The target is a bacterial integron gene cassette protein.

Target sequence: MTAIGIPKDVQSSAQQIVERFNQANLRSSAVYVARFKGMYLYLDRKDYGSAPVAICRLKYTGSFNNWGFAIFKHSSNRYDSEEFMFPGAIYLDGTIEGAMRCSLEAYPP

Starting nanobody, numbered sequentially along the chain: DVQLVESGGGLVQPGGSLRLSCAASGFTFSTSIMSWFRQAPGKEREFIGAITSGDYPLYYADSEKGRFTISRDNSKNTLYLQMNSLRPEDTAVYYCAAQTRSGGWGIDGIDYWGQGTLVTVSS

In silico complex, binder last:
Amino acid sequence: MTAIGIPKDVQSSAQQIVERFNQANLRSSAVYVARFKGMYLYLDRKDYGSAPVAICRLKYTGSFNNWGFAIFKHSSNRYDSEEFMFPGAIYLDGTIEGAMRCSLEAYPP
Amino acid sequence: DVQLVESGGGLVQPGGSLRLSCAASGFTFSTSIMSWFRQAPGKEREFIGAITSGDYPLYYADSEKGRFTISRDNSKNTLYLQMNSLRPEDTAVYYCAAQTRSGGWGIDGIDYWGQGTLVTVSS
Repeated sequence: MTAIGIPKDVQSSAQQIVERFNQANLRSSAVYVARFKGMYLYLDRKDYGSAPVAICRLKYTGSFNNWGFAIFKHSSNRYDSEEFMFPGAIYLDGTIEGAMRCSLEAYPP
Repeated sequence: DVQLVESGGGLVQPGGSLRLSCAASGFTFSTSIMSWFRQAPGKEREFIGAITSGDYPLYYADSEKGRFTISRDNSKNTLYLQMNSLRPEDTAVYYCAAQTRSGGWGIDGIDYWGQGTLVTVSS
């Protein structure tokens, strides 16, 4: 058995959402890069052509629009699923788009 | 003209329960992140927990997990804190807090504070 992970069709749908968000909202200033590992979707971001930096992590819960969220805290070098006091937290709604919008406010390019 | 008004505090015996309310006005309650803090005598203000606009995600400080429950009623613009199995160390002034826009990190992101309601847990 391969590692239990996010279903392939969910990965494809998530990737399309990330790509569409980049095109619509970020153009040349930044680009989110999706990585899938286990039950997690990691969103890294390249700002102005820099190397990718960790931004947030989404946990697949079995429902496409009910992702768990963890902001990456550079101060502790960890994803923190218990931190909700940061800029943009009001956009968290279980969707990938909400997480991207929220993390864009928390970590502007 | 933003107001956060806590109520429901009082004297309670150890092992007892209290339900605090926070009535909100002057801002869009349903889209705000609402949270509870407390401050015991001689201590710093302590985060208890928060609830987002969609009732998800909920966050509780580790020390309060399993005893306290945060909820909100958007139709009444009211935030609640249900406290069970109360202990003397829960004695504090309890504060309602609101984050109504993209603010800063941690406590600096709180836009409005209530005046507080005193909870005393004593025999």

All structures and binding outcomes here are computed, and none has been tested experimentally.

## Mutant 1

Problem: The starting nanobody has no reliably modelled position on the target, so its contacts are unknown. What does G54A+I107Y, in its CDR2 and CDR3 loops, do?

Solution: The mutant is predicted to bind better and becomes the current lead. Y107 rests against target M85, while A54 makes no consistent contact. Aromatic packing on methionine may help, though neither change is tested alone.

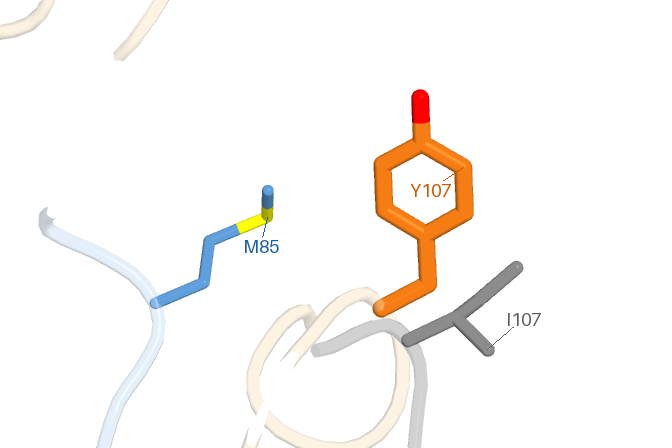
I107Y beside target M85, with the old side chain gray, the new one orange and the target blue. The close-ups each come from a single predicted structure, whose polar contacts are dashed; some don't hold up in repeat predictions, and the text doesn't count them.

## Mutant 2

Problem: In CDR3, S102 hydrogen-bonds to target E105 and the G88 backbone, and I110 packs against target M85. How does S102N+I110D fare?

Solution: The modelled interaction gets much weaker, and no dependable binding position remains. Aspartate probably suits the nonpolar methionine poorly, and asparagine may not reproduce serine's hydrogen bonds.

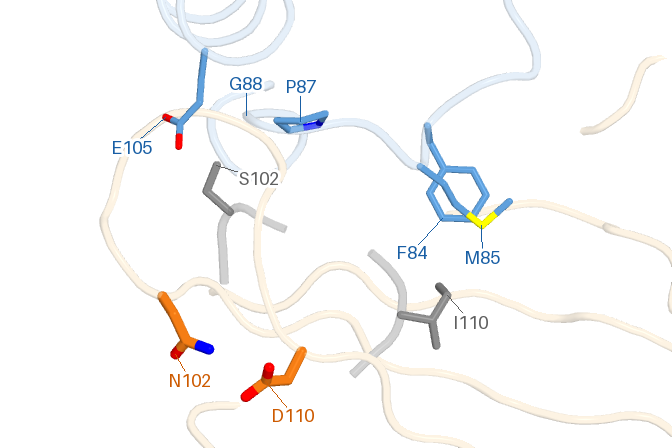
S102N+I110D overlaid on the earlier pose, near target M85, G88 and E105.

## Mutant 3

Problem: CDR2's Y56 grazes target N66 and L92 to G94, while CDR3's G106 shares a backbone hydrogen bond with target M85. What follows from Y56L+G106L?

Solution: Binding is predicted to be far worse, with no clear docking arrangement. Leucine may crowd the close backbone approach that glycine allows, and losing the tyrosine could also matter.

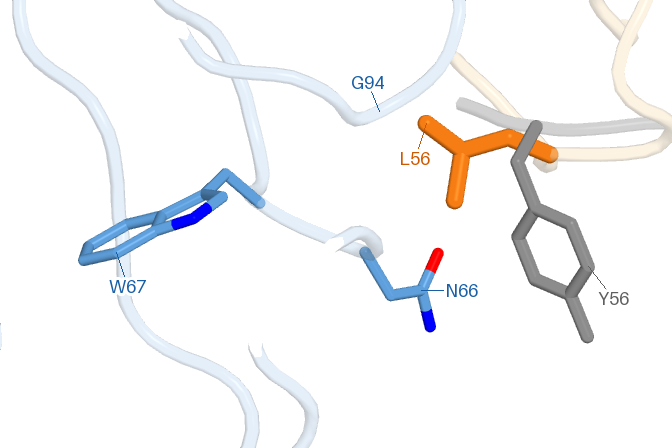
Y56L near target N66, W67 and G94.

## Mutant 4

Problem: CDR2's P57 has no consistent target contact, and CDR3's G104 brushes target M85, F86 and P87. What does P57H+G104W do?

Solution: By the model, this mutant is less likely to bind, and its placement is uncertain. Tryptophan may be too bulky so near the target.

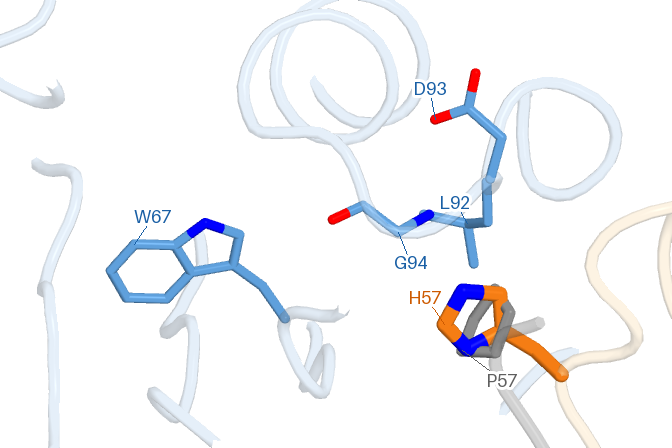
P57H with target W67, L92, D93 and G94.

## Mutant 5

Problem: Within CDR3, R101 lightly contacts target I90, and I110 lies against target M85. How does R101Y+I110P compare with the current lead?

Solution: The modelled interface deteriorates sharply, leaving no trustworthy contacts. Proline may distort the loop and disturb packing on M85, although R101Y could contribute.

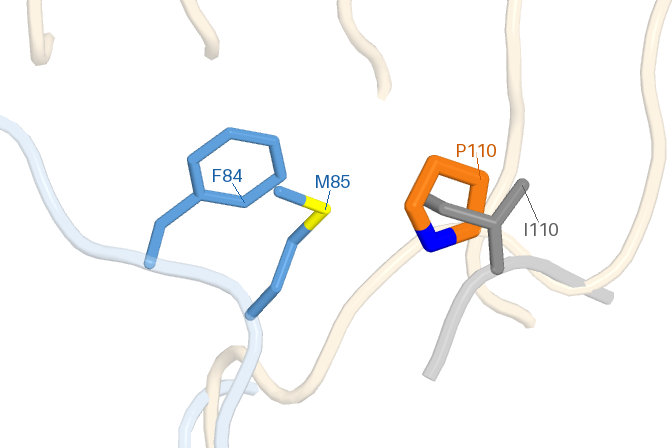
I110P overlaid on the earlier pose, beside target F84 and M85.

## Mutant 6

Problem: CDR1's T31 skims target I90, while CDR3's W105 packs against target F86, P87, A106 and Y107. What happens with T31Q+W105L?

Solution: The mutant is predicted to bind much worse and cannot be placed reliably. Leucine is probably too small to cover the nonpolar patch that tryptophan spans.

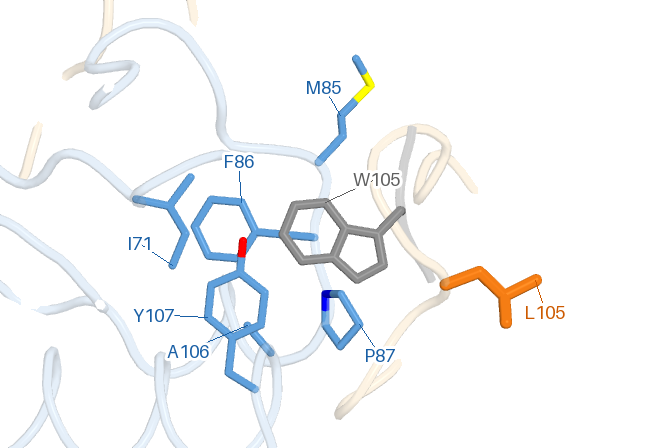
W105L overlaid on the earlier pose, among target F86, P87, A106 and Y107.

## Mutant 7

Problem: Binder T31 grazes target I90, and CDR3's Q99 lightly touches target F84, M85, A89 and I90. What is the effect of T31R+Q99M?

Solution: The modelled interaction gets weaker, with no settled arrangement. Losing glutamine's polar amide may matter, but such faint contacts explain little.

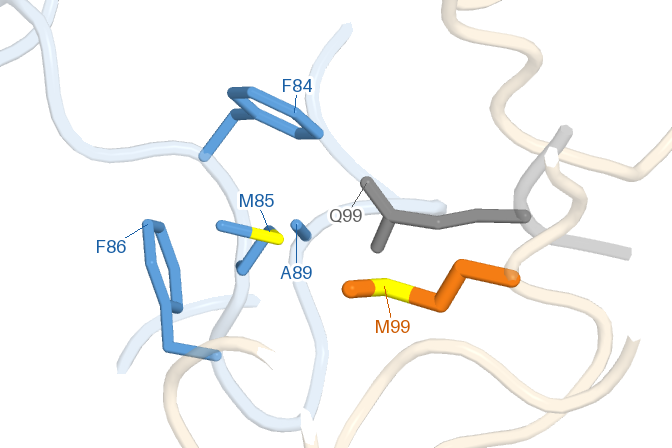
Q99M near target F84, M85, F86 and A89.

## Mutant 8

Problem: CDR2's A50 packs against target F84. Binder S102 hydrogen-bonds to target G88 and E105, and binder G106 to the target's M85 backbone. How does A50G+S102I+G106E fare?

Solution: Binding becomes far less likely, by the model, and no credible placement emerges. Each change could hurt: glycine removes a packing methyl, isoleucine lacks a hydroxyl, and glutamate adds bulk and charge where backbones meet.

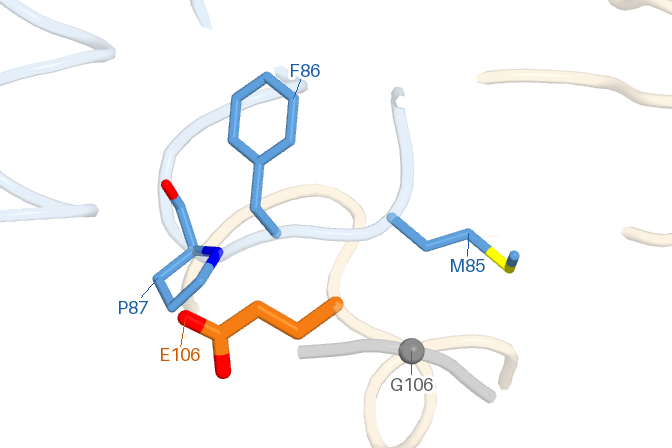
G106E overlaid on the earlier pose, beside target M85, F86 and P87.

## Mutant 9

Problem: Binder A54 lacks a steady partner, while Q99 brushes target F84, M85, A89 and I90. What does A54S+Q99E do?

Solution: Predicted binding is much worse, and the docking becomes uncertain. Glutamate keeps glutamine's shape, but its charge may be costly among these nonpolar residues.

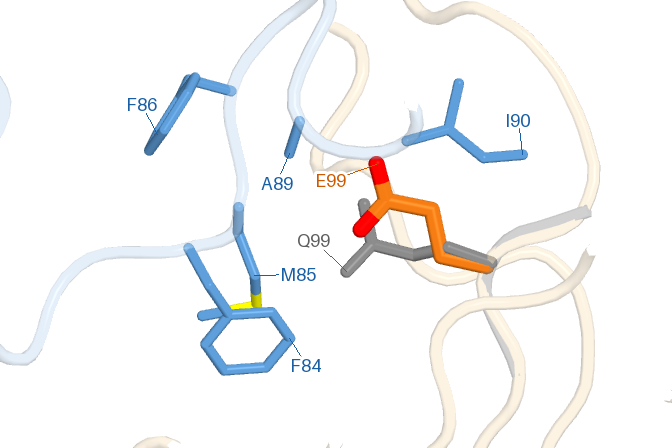
Q99E overlaid on the earlier pose, near target F84, M85, A89 and I90.

## Mutant 10

Problem: CDR1's I33 sits against target A89 and I90, and binder P57 makes no lasting contact. What follows from I33V+P57Y?

Solution: The modelled interface improves, making this the current lead. The smaller V33 still packs against target I90, and Y57 finds no regular partner. The contacts do not explain the gain.

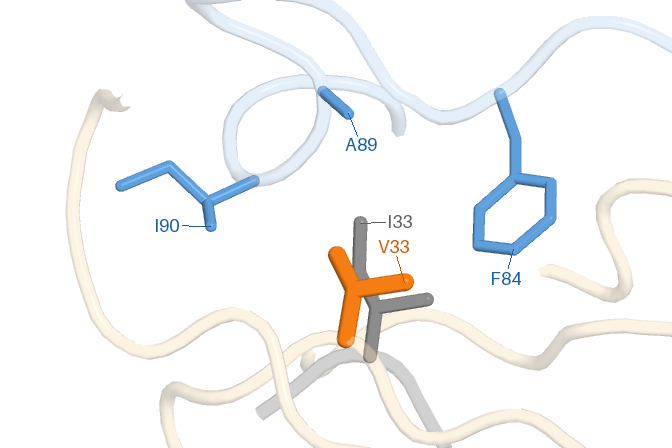
I33V beside target F84, A89 and I90.

## Mutant 11

Problem: In CDR3, T100 has no consistent target contact, and I110 rests on target M85. How does T100V+I110L compare?

Solution: This mutant is more likely to bind, by the model, and both changes carry forward. L110 reaches target F84 as well as M85, while V100 has no steady partner. Binder V33 and Q99 gain packing on M85, and W105 on target K73. Binder F37 and Y107 lose their packing on M85, and S102 its hydrogen bond to target E105. Unlike aspartate or proline, leucine may preserve both nonpolar packing and loop shape.

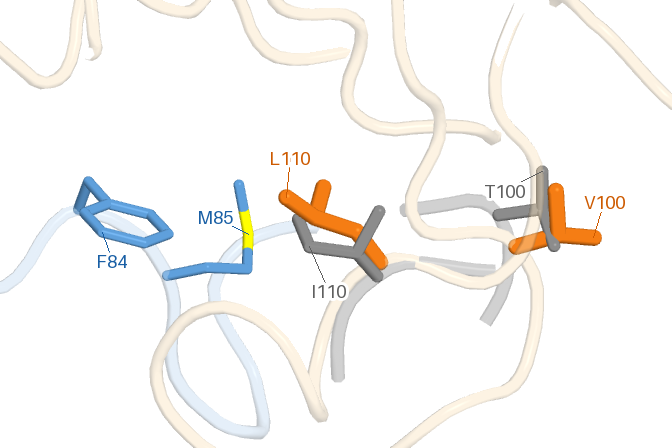
T100V+I110L with target F84 and M85.

## Mutant 12

Problem: Binder T31 skims target I90, while CDR2's D55 and Y59 have no stable contacts. What happens with T31R+D55N+Y59H?

Solution: The modelled interaction gets stronger, and this becomes the current lead. R31 grazes target I90, H59 brushes target S81, and N55 has no regular partner, so the cause is unclear. Tolerance of T31R here suggests that Q99M was the liability in mutant 7.

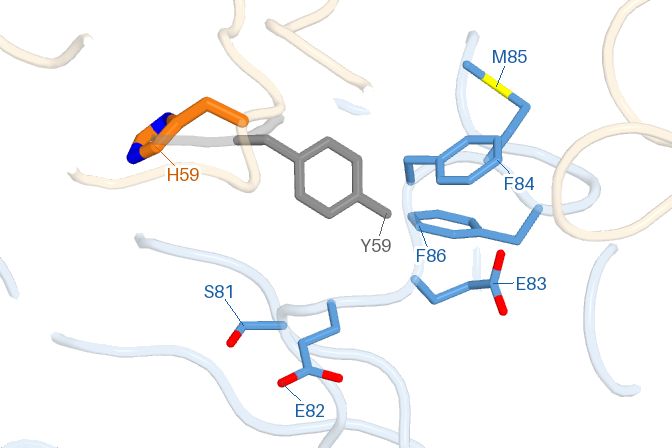
Y59H near the target stretch from S81 to F86.

## Mutant 13

Problem: Binder R31 lightly touches target I90, and CDR3's G103 grazes target P87. What is the effect of R31S+G103N?

Solution: Predicted binding is essentially unchanged, so the current lead stays. S31 still skims target I90, and N103 brushes target P87 and E105. Both positions appear peripheral.

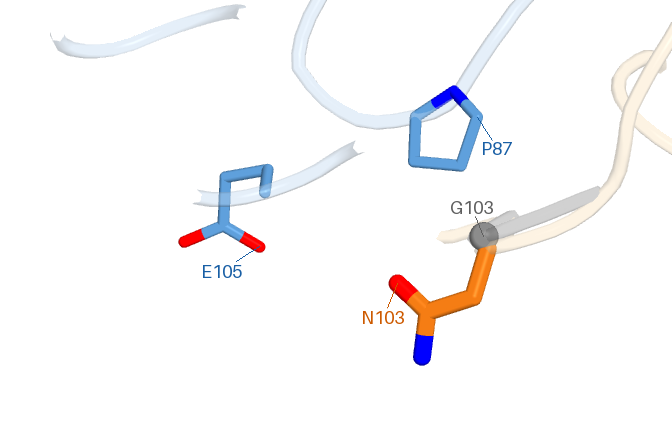
G103N beside target P87 and E105.

## Mutant 14

Problem: Binder Q99 now packs against target M85 and hydrogen-bonds to the F86 backbone. The binder's G106 backbone bonds to target E83 and M85, and its Y107 rests on target F84. How does Q99I+G106K+Y107V fare?

Solution: The modelled interface deteriorates greatly, with no reliable placement. Removing an amide and an aromatic ring while crowding the glycine site probably disrupts the hold on this target loop.

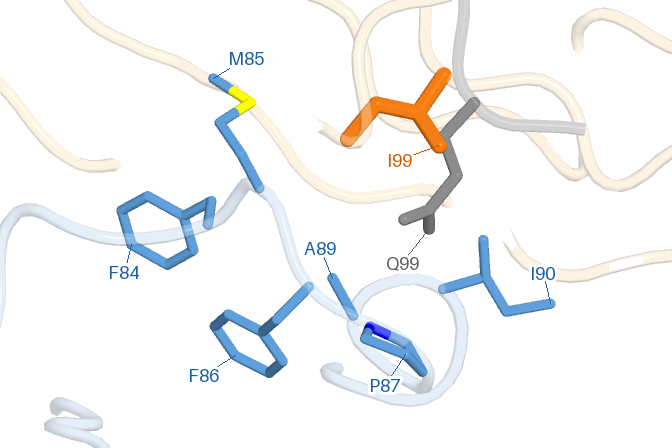
Q99I near target F84, M85, F86 and P87.

## Mutant 15

Problem: CDR2's L58 packs against target L92, and binder Q99 engages target M85 and the F86 backbone. What does L58M+Q99E do?

Solution: By the model, the mutant is far less likely to bind, and its position is unresolved. Glutamate's charged side chain cannot donate a hydrogen bond as glutamine's can. That fits mutant 9, although Q99E is never tested alone.

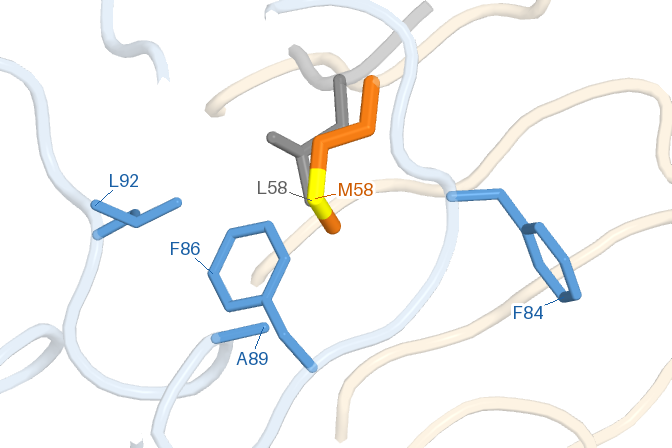
L58M with target F84, F86, A89 and L92.

## Mutant 16

Problem: CDR2's T52 packs against target L92 and bonds to its backbone, and A54 now rests on target D93. Binder W105 contacts target I71, K73, E83, F86, P87, A106 and Y107. What follows from T52I+A54T+W105F?

Solution: The mutant is predicted to bind far worse, and it shifts on the target. I52 packs against target I90, which T54 grazes, and F105 loses target A106. Binder Y56 loses its bonds to the target's W67 and F69 backbones and its packing on L92, while binder Y57 picks up target W67, L92 and D93. Losing the T52 hydroxyl may unseat CDR2, with the smaller ring at 105 possibly contributing.

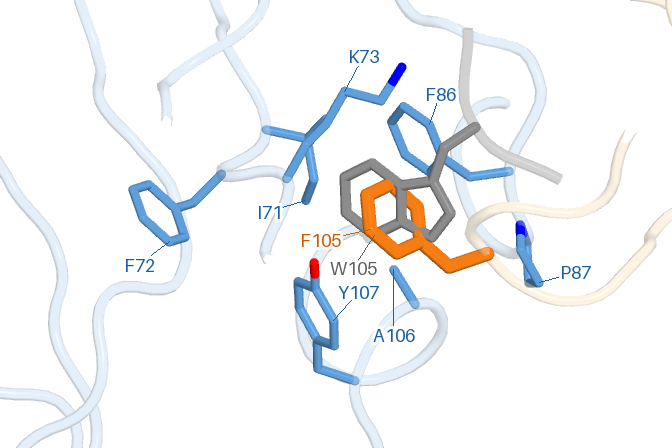
W105F with the old binder overlaid on the new pose, among target I71, K73, F86, P87, A106 and Y107.

## What the target wants

The best design is mutant 12, which carries T31R+I33V+G54A+D55N+P57Y+Y59H+T100V+I107Y+I110L and is predicted to bind far better than the start.

Final sequence: DVQLVESGGGLVQPGGSLRLSCAASGFTFSRSVMSWFRQAPGKEREFIGAITSANYYLHYADSEKGRFTISRDNSKNTLYLQMNSLRPEDTAVYYCAAQVRSGGWGYDGLDYWGQGTLVTVSS

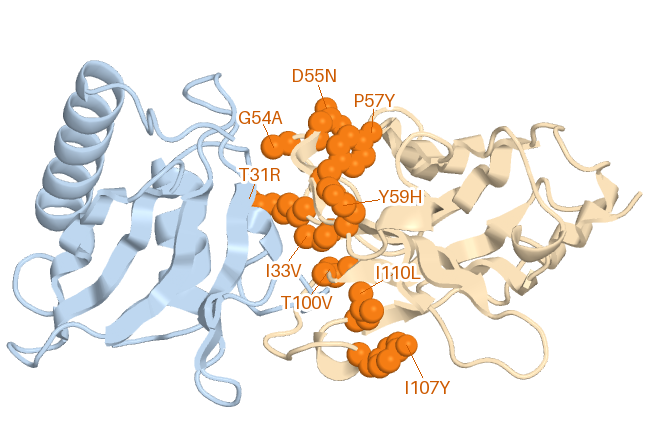
The final complex, with the target pale blue, the binder pale orange and side chains that differ from the start as orange spheres.

The predictions favor nonpolar and aromatic side chains around target F84 and M85, supplied by binder V33, Y107, L110 and framework F37 and F47. In CDR3 they also favor glutamine at 99 to bond with the target's F86 backbone, tryptophan at 105 for broad packing, and glycine at 106 for close backbone pairing. In CDR2, T52 and Y56 bond to the target backbone and, with A54 and L58, cover target L92 to G94.

Binder positions 31 and 103 appear tolerant. Because changes always come in groups, the things to avoid are inferences: charge or proline at 110, replacing the amide at 99, shrinking 105, adding bulk at 104 or 106, and removing the hydroxyl at 52 or 102.